How do you get a protein to trade water for a partner when its surface mixes backbone hydrogen-bonding groups, oily side chains and charges? Covering the oily parts pays, but every polar group buried along the way needs a replacement for the water it loses. That is the problem posed by this site on an SGNH/GDSL hydrolase family protein from an unclassified Clostridium.

The target: MTVENKGCGGAFSYQINKYLDTLISSDDNLVFVLMGLNDRKRKNGMGELKANCECVVDQLIRKGKMVVLLTPTPSVHSNEYYPNRIYHTDEVVGILRDIADSKNFLLVDNYKYITEHLAKNQLVIDDVIYGEGCINDGLHPSDYVQKLIFQNLIETLQI

The starting minibinder, 92 residues long: MVEAKFSRFPGTAIVRIRIGGFRVVIIADAGPDAESVARALRRIFSLVLDHLSEEERRKFESGDKRFLRQFRRTFRRILREIPEEDSRLLVI

A model of the two together, with the target as the first chain:
Amino acid sequence: MTVENKGCGGAFSYQINKYLDTLISSDDNLVFVLMGLNDRKRKNGMGELKANCECVVDQLIRKGKMVVLLTPTPSVHSNEYYPNRIYHTDEVVGILRDIADSKNFLLVDNYKYITEHLAKNQLVIDDVIYGEGCINDGLHPSDYVQKLIFQNLIETLQI
Amino acid sequence: MVEAKFSRFPGTAIVRIRIGGFRVVIIADAGPDAESVARALRRIFSLVLDHLSEEERRKFESGDKRFLRQFRRTFRRILREIPEEDSRLLVI
């Protein structure tokens, strides 16, 4: 398994929209989409996210793809409140939920699943994102968080 | 048979999971999230494939269009029927 997303700033939703035809091939059947985290630092980032995400999913449907939307893992405090954030992750999540609902897409809502689980255990993401199974950068999930992502996918995909 | 390839295009994490004739793509603006979902999906698809009948496995791997359009129903059935112990053993 090879990952190549380490050398650039993260993509804005308009870039994913712009390059969609090179991101997707005719052979692709099922597409999971997560965007909007980087739009948090753009002046009209949430308006852009709504427009570009809707455009991307509409294009995927026209190409005959099955589409599933994702919400992100909750951000650690330092990332969420980094000074260049105009918007926060819960606003991104709200837009993604609205799109999934309005277009009747299946939504793997990792943000909700993880935050609710942690709240029941009187924890926040900062308490558990670190640990075994990751490089401890506050972005790659520990085994604890990975288990929650796995559980949420299973529960969601069986609905 | 279940393969995952990660690639990047202008700050985008792209993960392709090839499962016979079936292709799953994750497009994400956050690499760590894409990696985590990919790891989970690899395990979920492997679990499901192990519980398919021989005929169902052939159809899935060959890309049979009718079977793939109904695959969510098959996927859902398998996940509900798998013993809880098997699913727990696939979780790290």
């Amino acid at each position: 398994m090879t990952v190549e997303n380490k050398g650039c700033g993260g993509a804005f939703s308009y870039q994913i929209n712009k390059y969609l035809d090179t991101l997707i091939s005719s052979d692709d059947n099922l597409v999971f989409v997560l965007m909007g985290l980087n739009d948090r630092k753009r002046k009209n980032g949430m308006g852009e996210l709504k427009a570009n995400c809707e455009c991307v999913v509409d294009q995927l449907i026209r190409k005959g793809k099955m589409v599933v939307l994702l919400t992100p893992t909750p951000s650690v405090h330092s990332n969420e409140y980094y000074p260049n954030r105009i918007y926060h992750t819960d606003e991104v999540v709200g837009i993604l939920r609205d799109i999934a609902d309005s277009k009747n897409f299946l939504l793997v809502d990792n943000y909700k699943y993880i935050t609710e689980h942690l709240a029941k255990n009187q924890l926040v993401i900062d308490d558990v994102i670190y640990g075994e199974g990751c490089i401890n950068d506050g972005l790659h999930p520990s085994d604890y968080v990975q288990k929650l992502i796995f559980q949420n996918l299973i529960e969601t995909l069986q609905i | 048979m279940v393969e995952a390839k990660f690639s990047r295009f202008p700050g985008t994490a792209i993960v392709r999971i090839r499962i016979g004739g079936f292709r799953v793509v994750i497009i994400a603006d956050a690499g760590p999230d894409a990696e985590s979902v990919a790891r989970a999906l690899r395990r979920i698809f492997s679990l499901v494939l192990d519980h398919l009948s021989e005929e169902e496995r052939r159809k899935f791997e060959s890309g049979d269009k009718r079977f793939l359009r109904q695959f969510r129903r098959t996927f859902r059935r398998i996940l509900r029927e798998i013993p809880e112990e098997d699913s727990r053993l696939l979780v790290i």

The binder pairs its third strand with a target strand and rests its first and third helices on the neighboring surface. Every structure and change in binding here is predicted, not measured. Each design edits the best binder so far, called the template.

## Design 1: R23K

Would R23K bind more weakly than the template, or more strongly?

Prediction: Probably neither; roughly equal.

On strand 3, the binder's R23 lies against target D27 and D28. Lysine forms a salt bridge with D27, loses D28 and preserves the backbone pairing. The new ion pair brings no net gain, and the template stays.

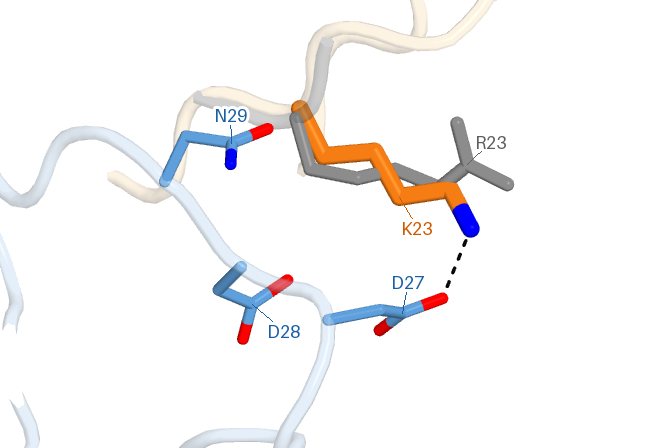
R23K beside target D27, D28 and N29, with the old side chain gray, the new one orange and target residues blue. Here and below, any dashes link polar atoms that lie close in one sampled model; the text follows the consensus of the predictions, so the two can differ.

## Design 2: T12H

Is binding worse or better with T12H?

Prediction: Neither; unchanged.

The binder's T12, on strand 2, touches target L23. Histidine also reaches A11 and I16, but the wider contact makes no evident difference, and the edit is dropped.

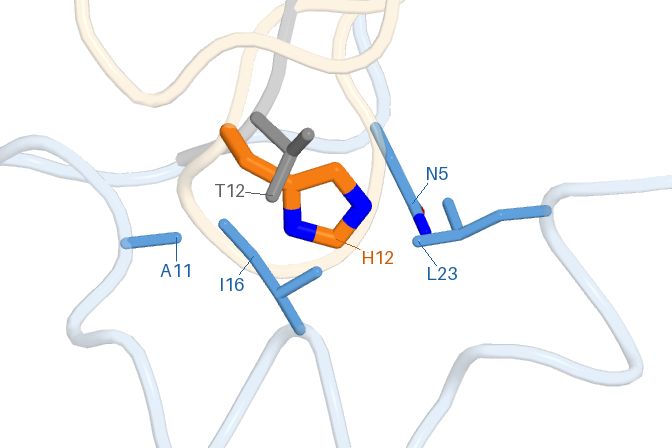
T12H with target A11, I16 and L23.

## Design 3: S7N and R23Q

What should we expect from S7N with R23Q?

Prediction: Binding likely comparable to the template.

Binder position 7, on strand 1, goes from marginal contact to none that lasts. Glutamine at 23 keeps arginine's contacts, including backbone bonds to target N29 and L30, suggesting that positive charge is dispensable here. Neither edit is kept.

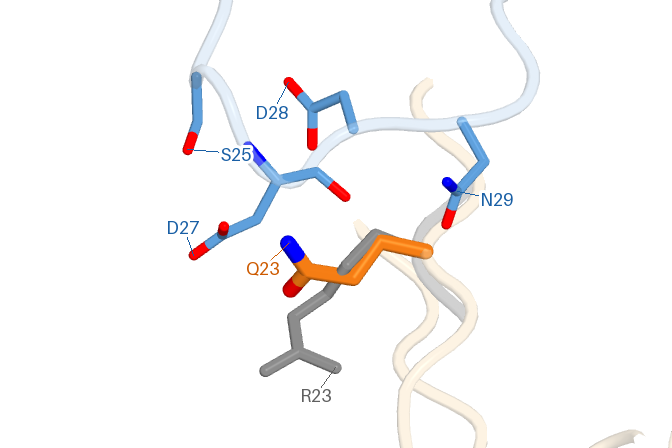
R23Q with target D27, D28 and N29.

## Design 4: L41V

We need a binder at least as good as the template. Does L41V clear that bar?

Prediction: Yes, it matches it.

From helix 1, the binder's L41 touches target F32 and L153. The shorter valine reaches only F32, a loss the interface seems to tolerate. The template keeps leucine.

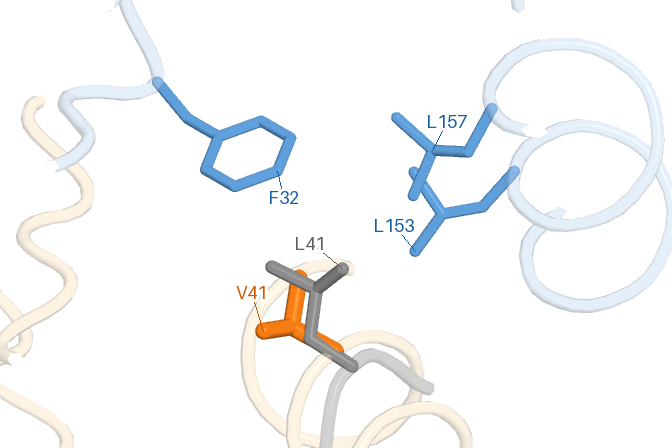
L41V with target F32, L153 and L157.

## Design 5: T12I and D33S

Is the design with T12I and D33S going to bind worse?

Prediction: No, about equally.

Isoleucine extends binder position 12 from target L23 to A11, Q15, I16 and Y19. On helix 1, serine gives up aspartate's hydrogen bonds to target T73, and the binder shifts. A gain and a loss may be cancelling. The template stands.

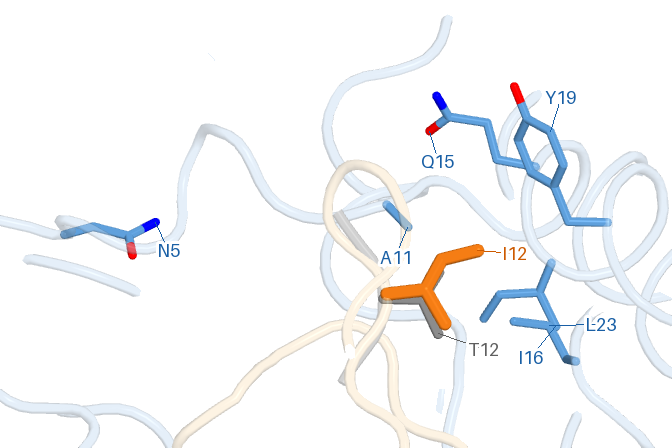
T12I with target A11, Q15, I16, Y19 and L23.

## Design 6: R16H and D29F

Do R16H and D29F improve the fit to the target?

Prediction: No, binding worsens.

On strand 2, histidine loses arginine's salt bridge to target D28 and hydrogen bond to the L23 backbone. In the loop after strand 3, phenylalanine lies along target L34 to L37 without the hydrogen bonds aspartate makes there. Either polar loss could be responsible, and both edits are discarded.

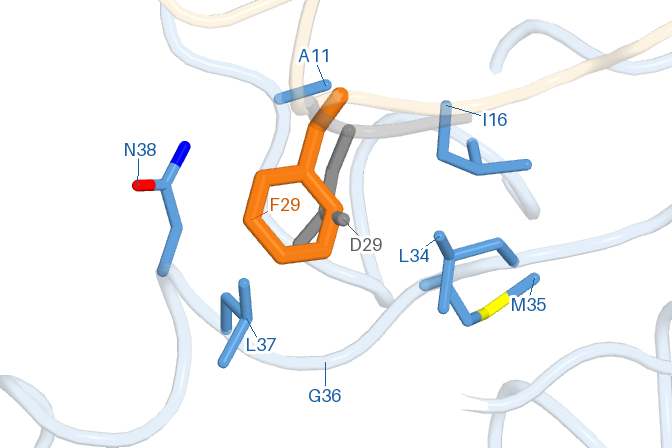
D29F with target L34, M35, G36, L37 and N38.

## Design 7: S7Q and I26Q

Would S7Q with I26Q bind more weakly or more strongly?

Prediction: More weakly, most likely.

The binder's Q7 finds no lasting contact. On strand 3, Q26 still meets target F32, but puts a polar amide where isoleucine offers hydrocarbon. That mismatch is a plausible cause, though it is not tested alone. Neither edit stays.

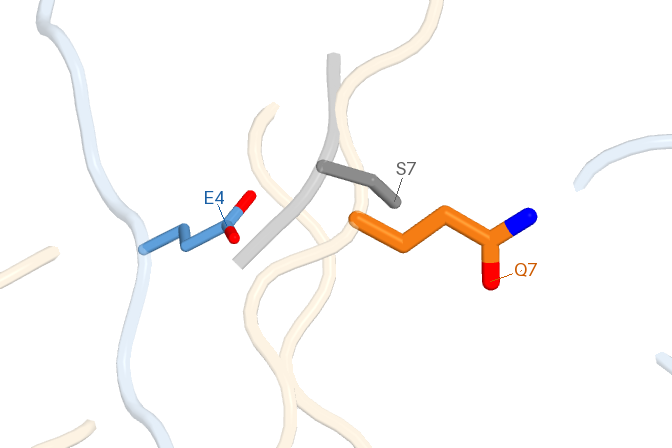
S7Q near target E4.

## Design 8: I26Y and S36Q

Is binding worse or better with I26Y and S36Q?

Prediction: Worse.

Tyrosine keeps the contact with target F32, though with more bulk and a hydroxyl. On helix 1, glutamine touches target P141 and Q146 but loses serine's hydrogen bonds to Q146. The effects cannot be separated, and the pair is dropped.

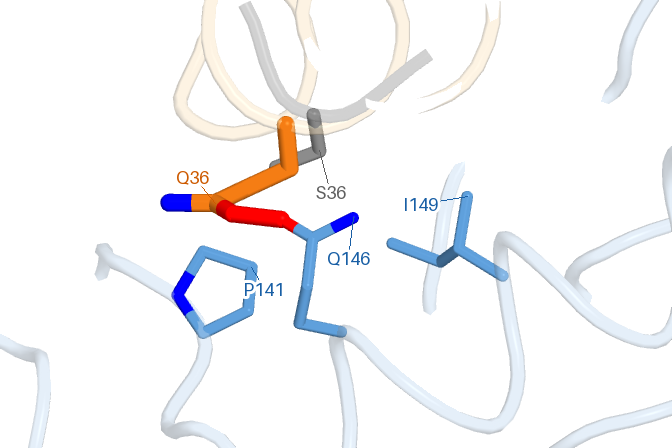
S36Q with target P141, Q146 and I149.

## Design 9: V25I and I44W

What is the expected outcome of V25I with I44W?

Prediction: Binding likely impaired relative to the template.

On strand 3, isoleucine adds contact with target V31. On helix 1, tryptophan trades target F150 for L157, and the binder shifts position. The large ring may be hard to accommodate, although either edit could contribute. The template is unchanged.

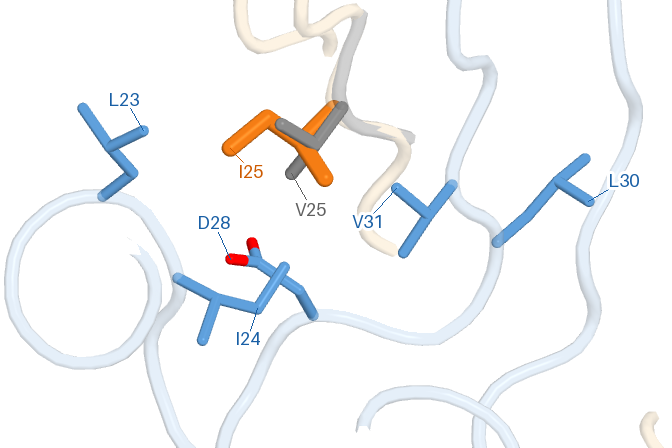
V25I with target I24, D28 and V31.

## Design 10: R16S and F45Y

Does R16S with F45Y at least match the template?

Prediction: No, it falls short.

Binder position 45, on helix 1, only grazes target L30 with either ring. Serine at 16 loses arginine's links to target D28 and L23. This echoes design 6 and suggests that the arginine matters, without isolating it. Both edits are set aside.

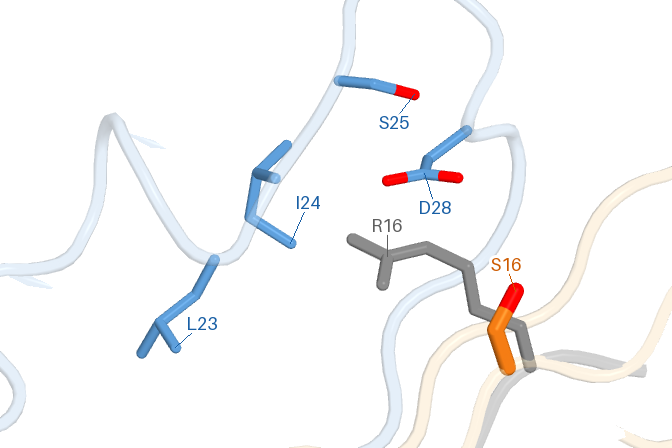
R16S with target L23, I24, S25 and D28.

## Design 11: T12I and P83K

Are T12I and P83K going to make binding worse?

Prediction: No, better.

Isoleucine adds target A11 and I16 to threonine's contact with L23. On helix 3, where proline has no stable partner, lysine reaches target I154 and forms a salt bridge with E155. Nonpolar contact and charge pairing may both help. This design becomes the template.

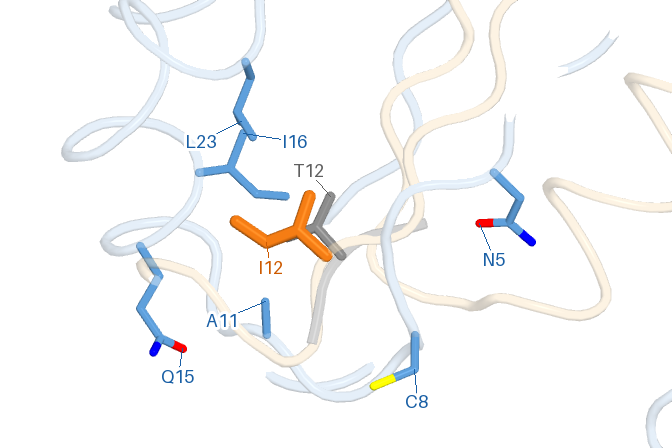
T12I with target A11, I16 and L23.

## Design 12: F9K and D29E

Do F9K and D29E make the interface more complementary?

Prediction: No, binding is unchanged.

On strand 1, lysine loses phenylalanine's contacts with target Y19 and L23. Glutamate at 29 retains hydrogen bonds to target L34, G36 and N38 and adds others to A11 and S13, but approaches the like-charged D39. These changes may offset each other. Neither edit carries forward.

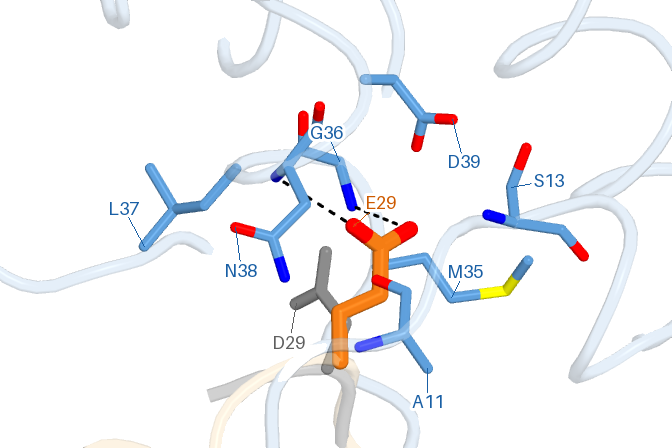
D29E with target A11, S13, G36, N38 and D39.

## Design 13: S36M and R42I

Would S36M with R42I weaken binding or strengthen it?

Prediction: Probably neither.

Methionine gives up serine's side-chain hydrogen bond to target Q146, keeps the backbone one and adds contact with V145 and I149, perhaps an even trade. Binder position 42, on helix 1, has no persistent contact before or after. The template stays.

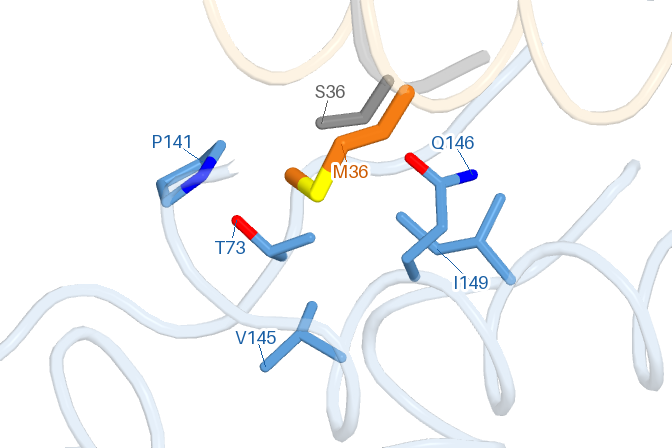
S36M with target P141, V145, Q146 and I149.

## Design 14: R72F

Does R72F make binding worse or better?

Prediction: Better.

On helix 3, the binder's R72 hydrogen-bonds to the backbone of target I159. Phenylalanine instead settles among target L30, M66, V68, L106 and L157. This cluster is nonpolar, so shielding it with an aromatic ring probably repays the lost bond. The edit acts alone, earns the credit and joins the template.

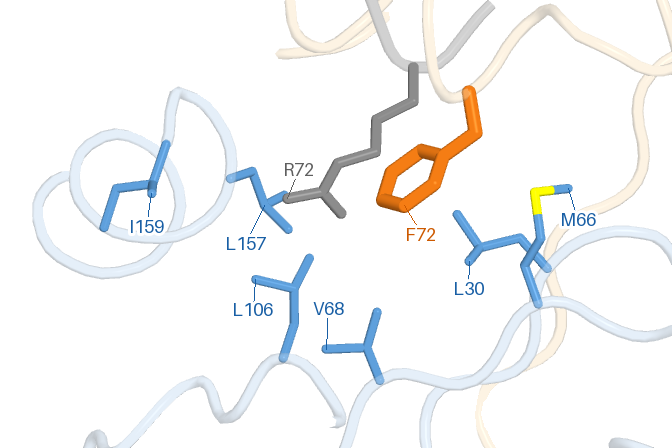
R72F with target L30, M66, V68, L106, L157 and I159.

## Design 15: R76F

What should we expect from R76F?

Prediction: Binding likely far weaker than the template's.

One turn along helix 3, the binder's R76 touches target L106 and hydrogen-bonds to the backbones of L157 and I159. Phenylalanine merely touches L157. The end of the target chain apparently needs a hydrogen-bond donor, which the ring cannot supply. The same swap can thus have opposite effects one turn apart. Arginine stays.

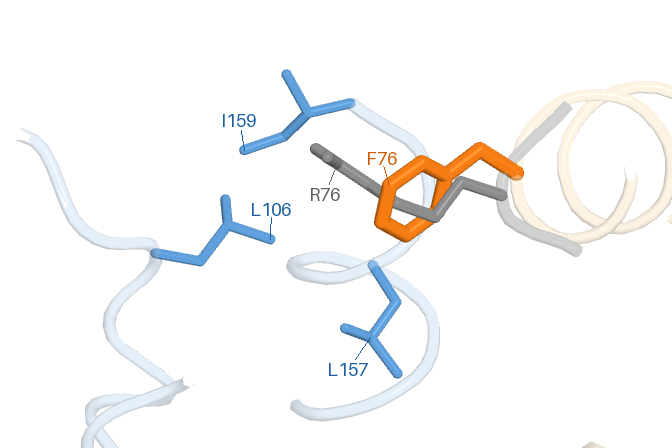
R76F with target L106, L157 and I159.

## Design 16: F9I and F72Y

Is the design with F9I and F72Y at least as good as the template?

Prediction: No, it falls short.

Isoleucine at 9 keeps target L23 but loses Y19. Tyrosine at 72 hydrogen-bonds to the target's L157 backbone and retains nonpolar contact only with M66. Its hydroxyl may draw the ring out of the cluster, though F9I could share the blame. Both are dropped.

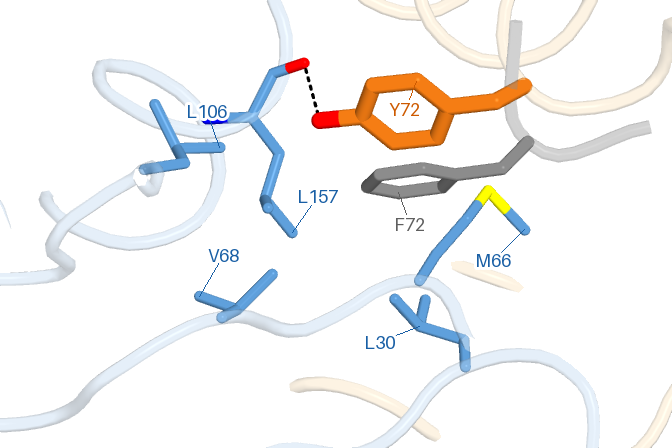
F72Y with target L30, M66, V68, L106 and L157.

## Design 17: P10E and V25L

Will P10E with V25L bind worse?

Prediction: No, better.

In the loop after strand 1, proline only brushes target A11, whereas glutamate rests against Y19. Leucine at 25 keeps the strand pairing and adds target I24 and V31. Nearby binder residues also gain contacts, so the region may fit more snugly, with neither edit singled out. Both enter the template.

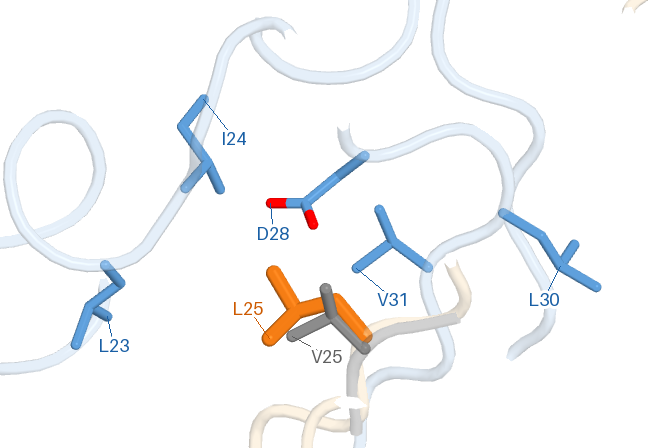
V25L with target I24, D28 and V31.

## Design 18: L25E

Does L25E improve complementarity with the target?

Prediction: No, binding worsens.

Glutamate gains a hydrogen bond to the backbone of target S25, but loses V31 and brings negative charge close to D28. The salt bridge between binder R16 and target D28 also disappears. Repulsion and poorer nonpolar contact probably outweigh the new bond, and leucine stays.

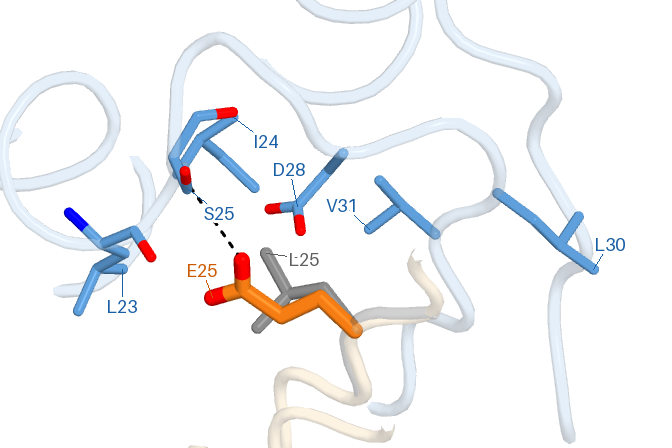
L25E with target I24, S25, D28 and V31.

## What this target wants

The best overall is design 17, which carries P10E, T12I, V25L, R72F and P83K. It is predicted to bind far better than the start, with a confidently modelled interface.

Its sequence: MVEAKFSRFEGIAIVRIRIGGFRVLIIADAGPDAESVARALRRIFSLVLDHLSEEERRKFESGDKRFLRQFFRTFRRILREIKEEDSRLLVI

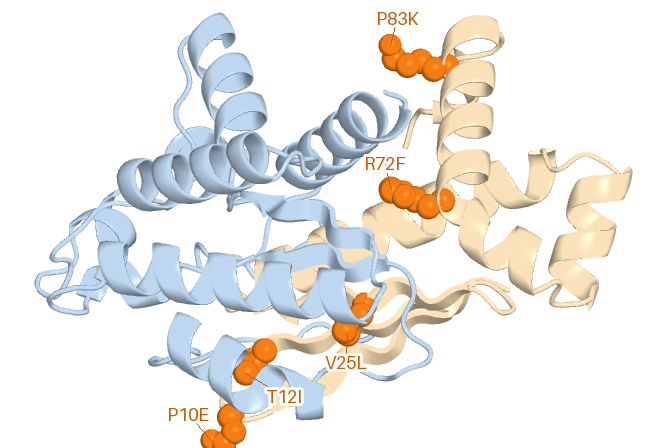
The final complex, with the target pale blue, the binder pale orange and side chains that differ from the start as orange spheres.

The predictions favor a binder whose third strand pairs with the target backbone from N29 to L34, surrounded by nonpolar side chains. On the binder, that means I12 and L25 facing the region around target I16, L23 and V31, I26 against target F32, and I44 against target F150. The clearest single gain is phenylalanine at binder position 72, in the cluster around target M66 and V68.

Around that core, they favor polar groups with specific partners. The strongest case is binder R76, which bonds to the target's terminal backbone. Paired edits give less direct support for binder R16 beside target D28, an acidic residue at binder position 29 beside the target's G36 to N38 backbone, and binder K83 beside target E155. Binder positions 23 and 41 tolerate the modest changes tried.

The predictions argue against negative charge at binder position 25 and against replacing R76 with phenylalanine. With less certainty, they also disfavor glutamine or tyrosine at 26, tryptophan at 44 and a hydroxyl on the ring at 72. Extra contacts alone do not ensure a predicted gain: each side chain has to suit the chemistry of the patch it faces.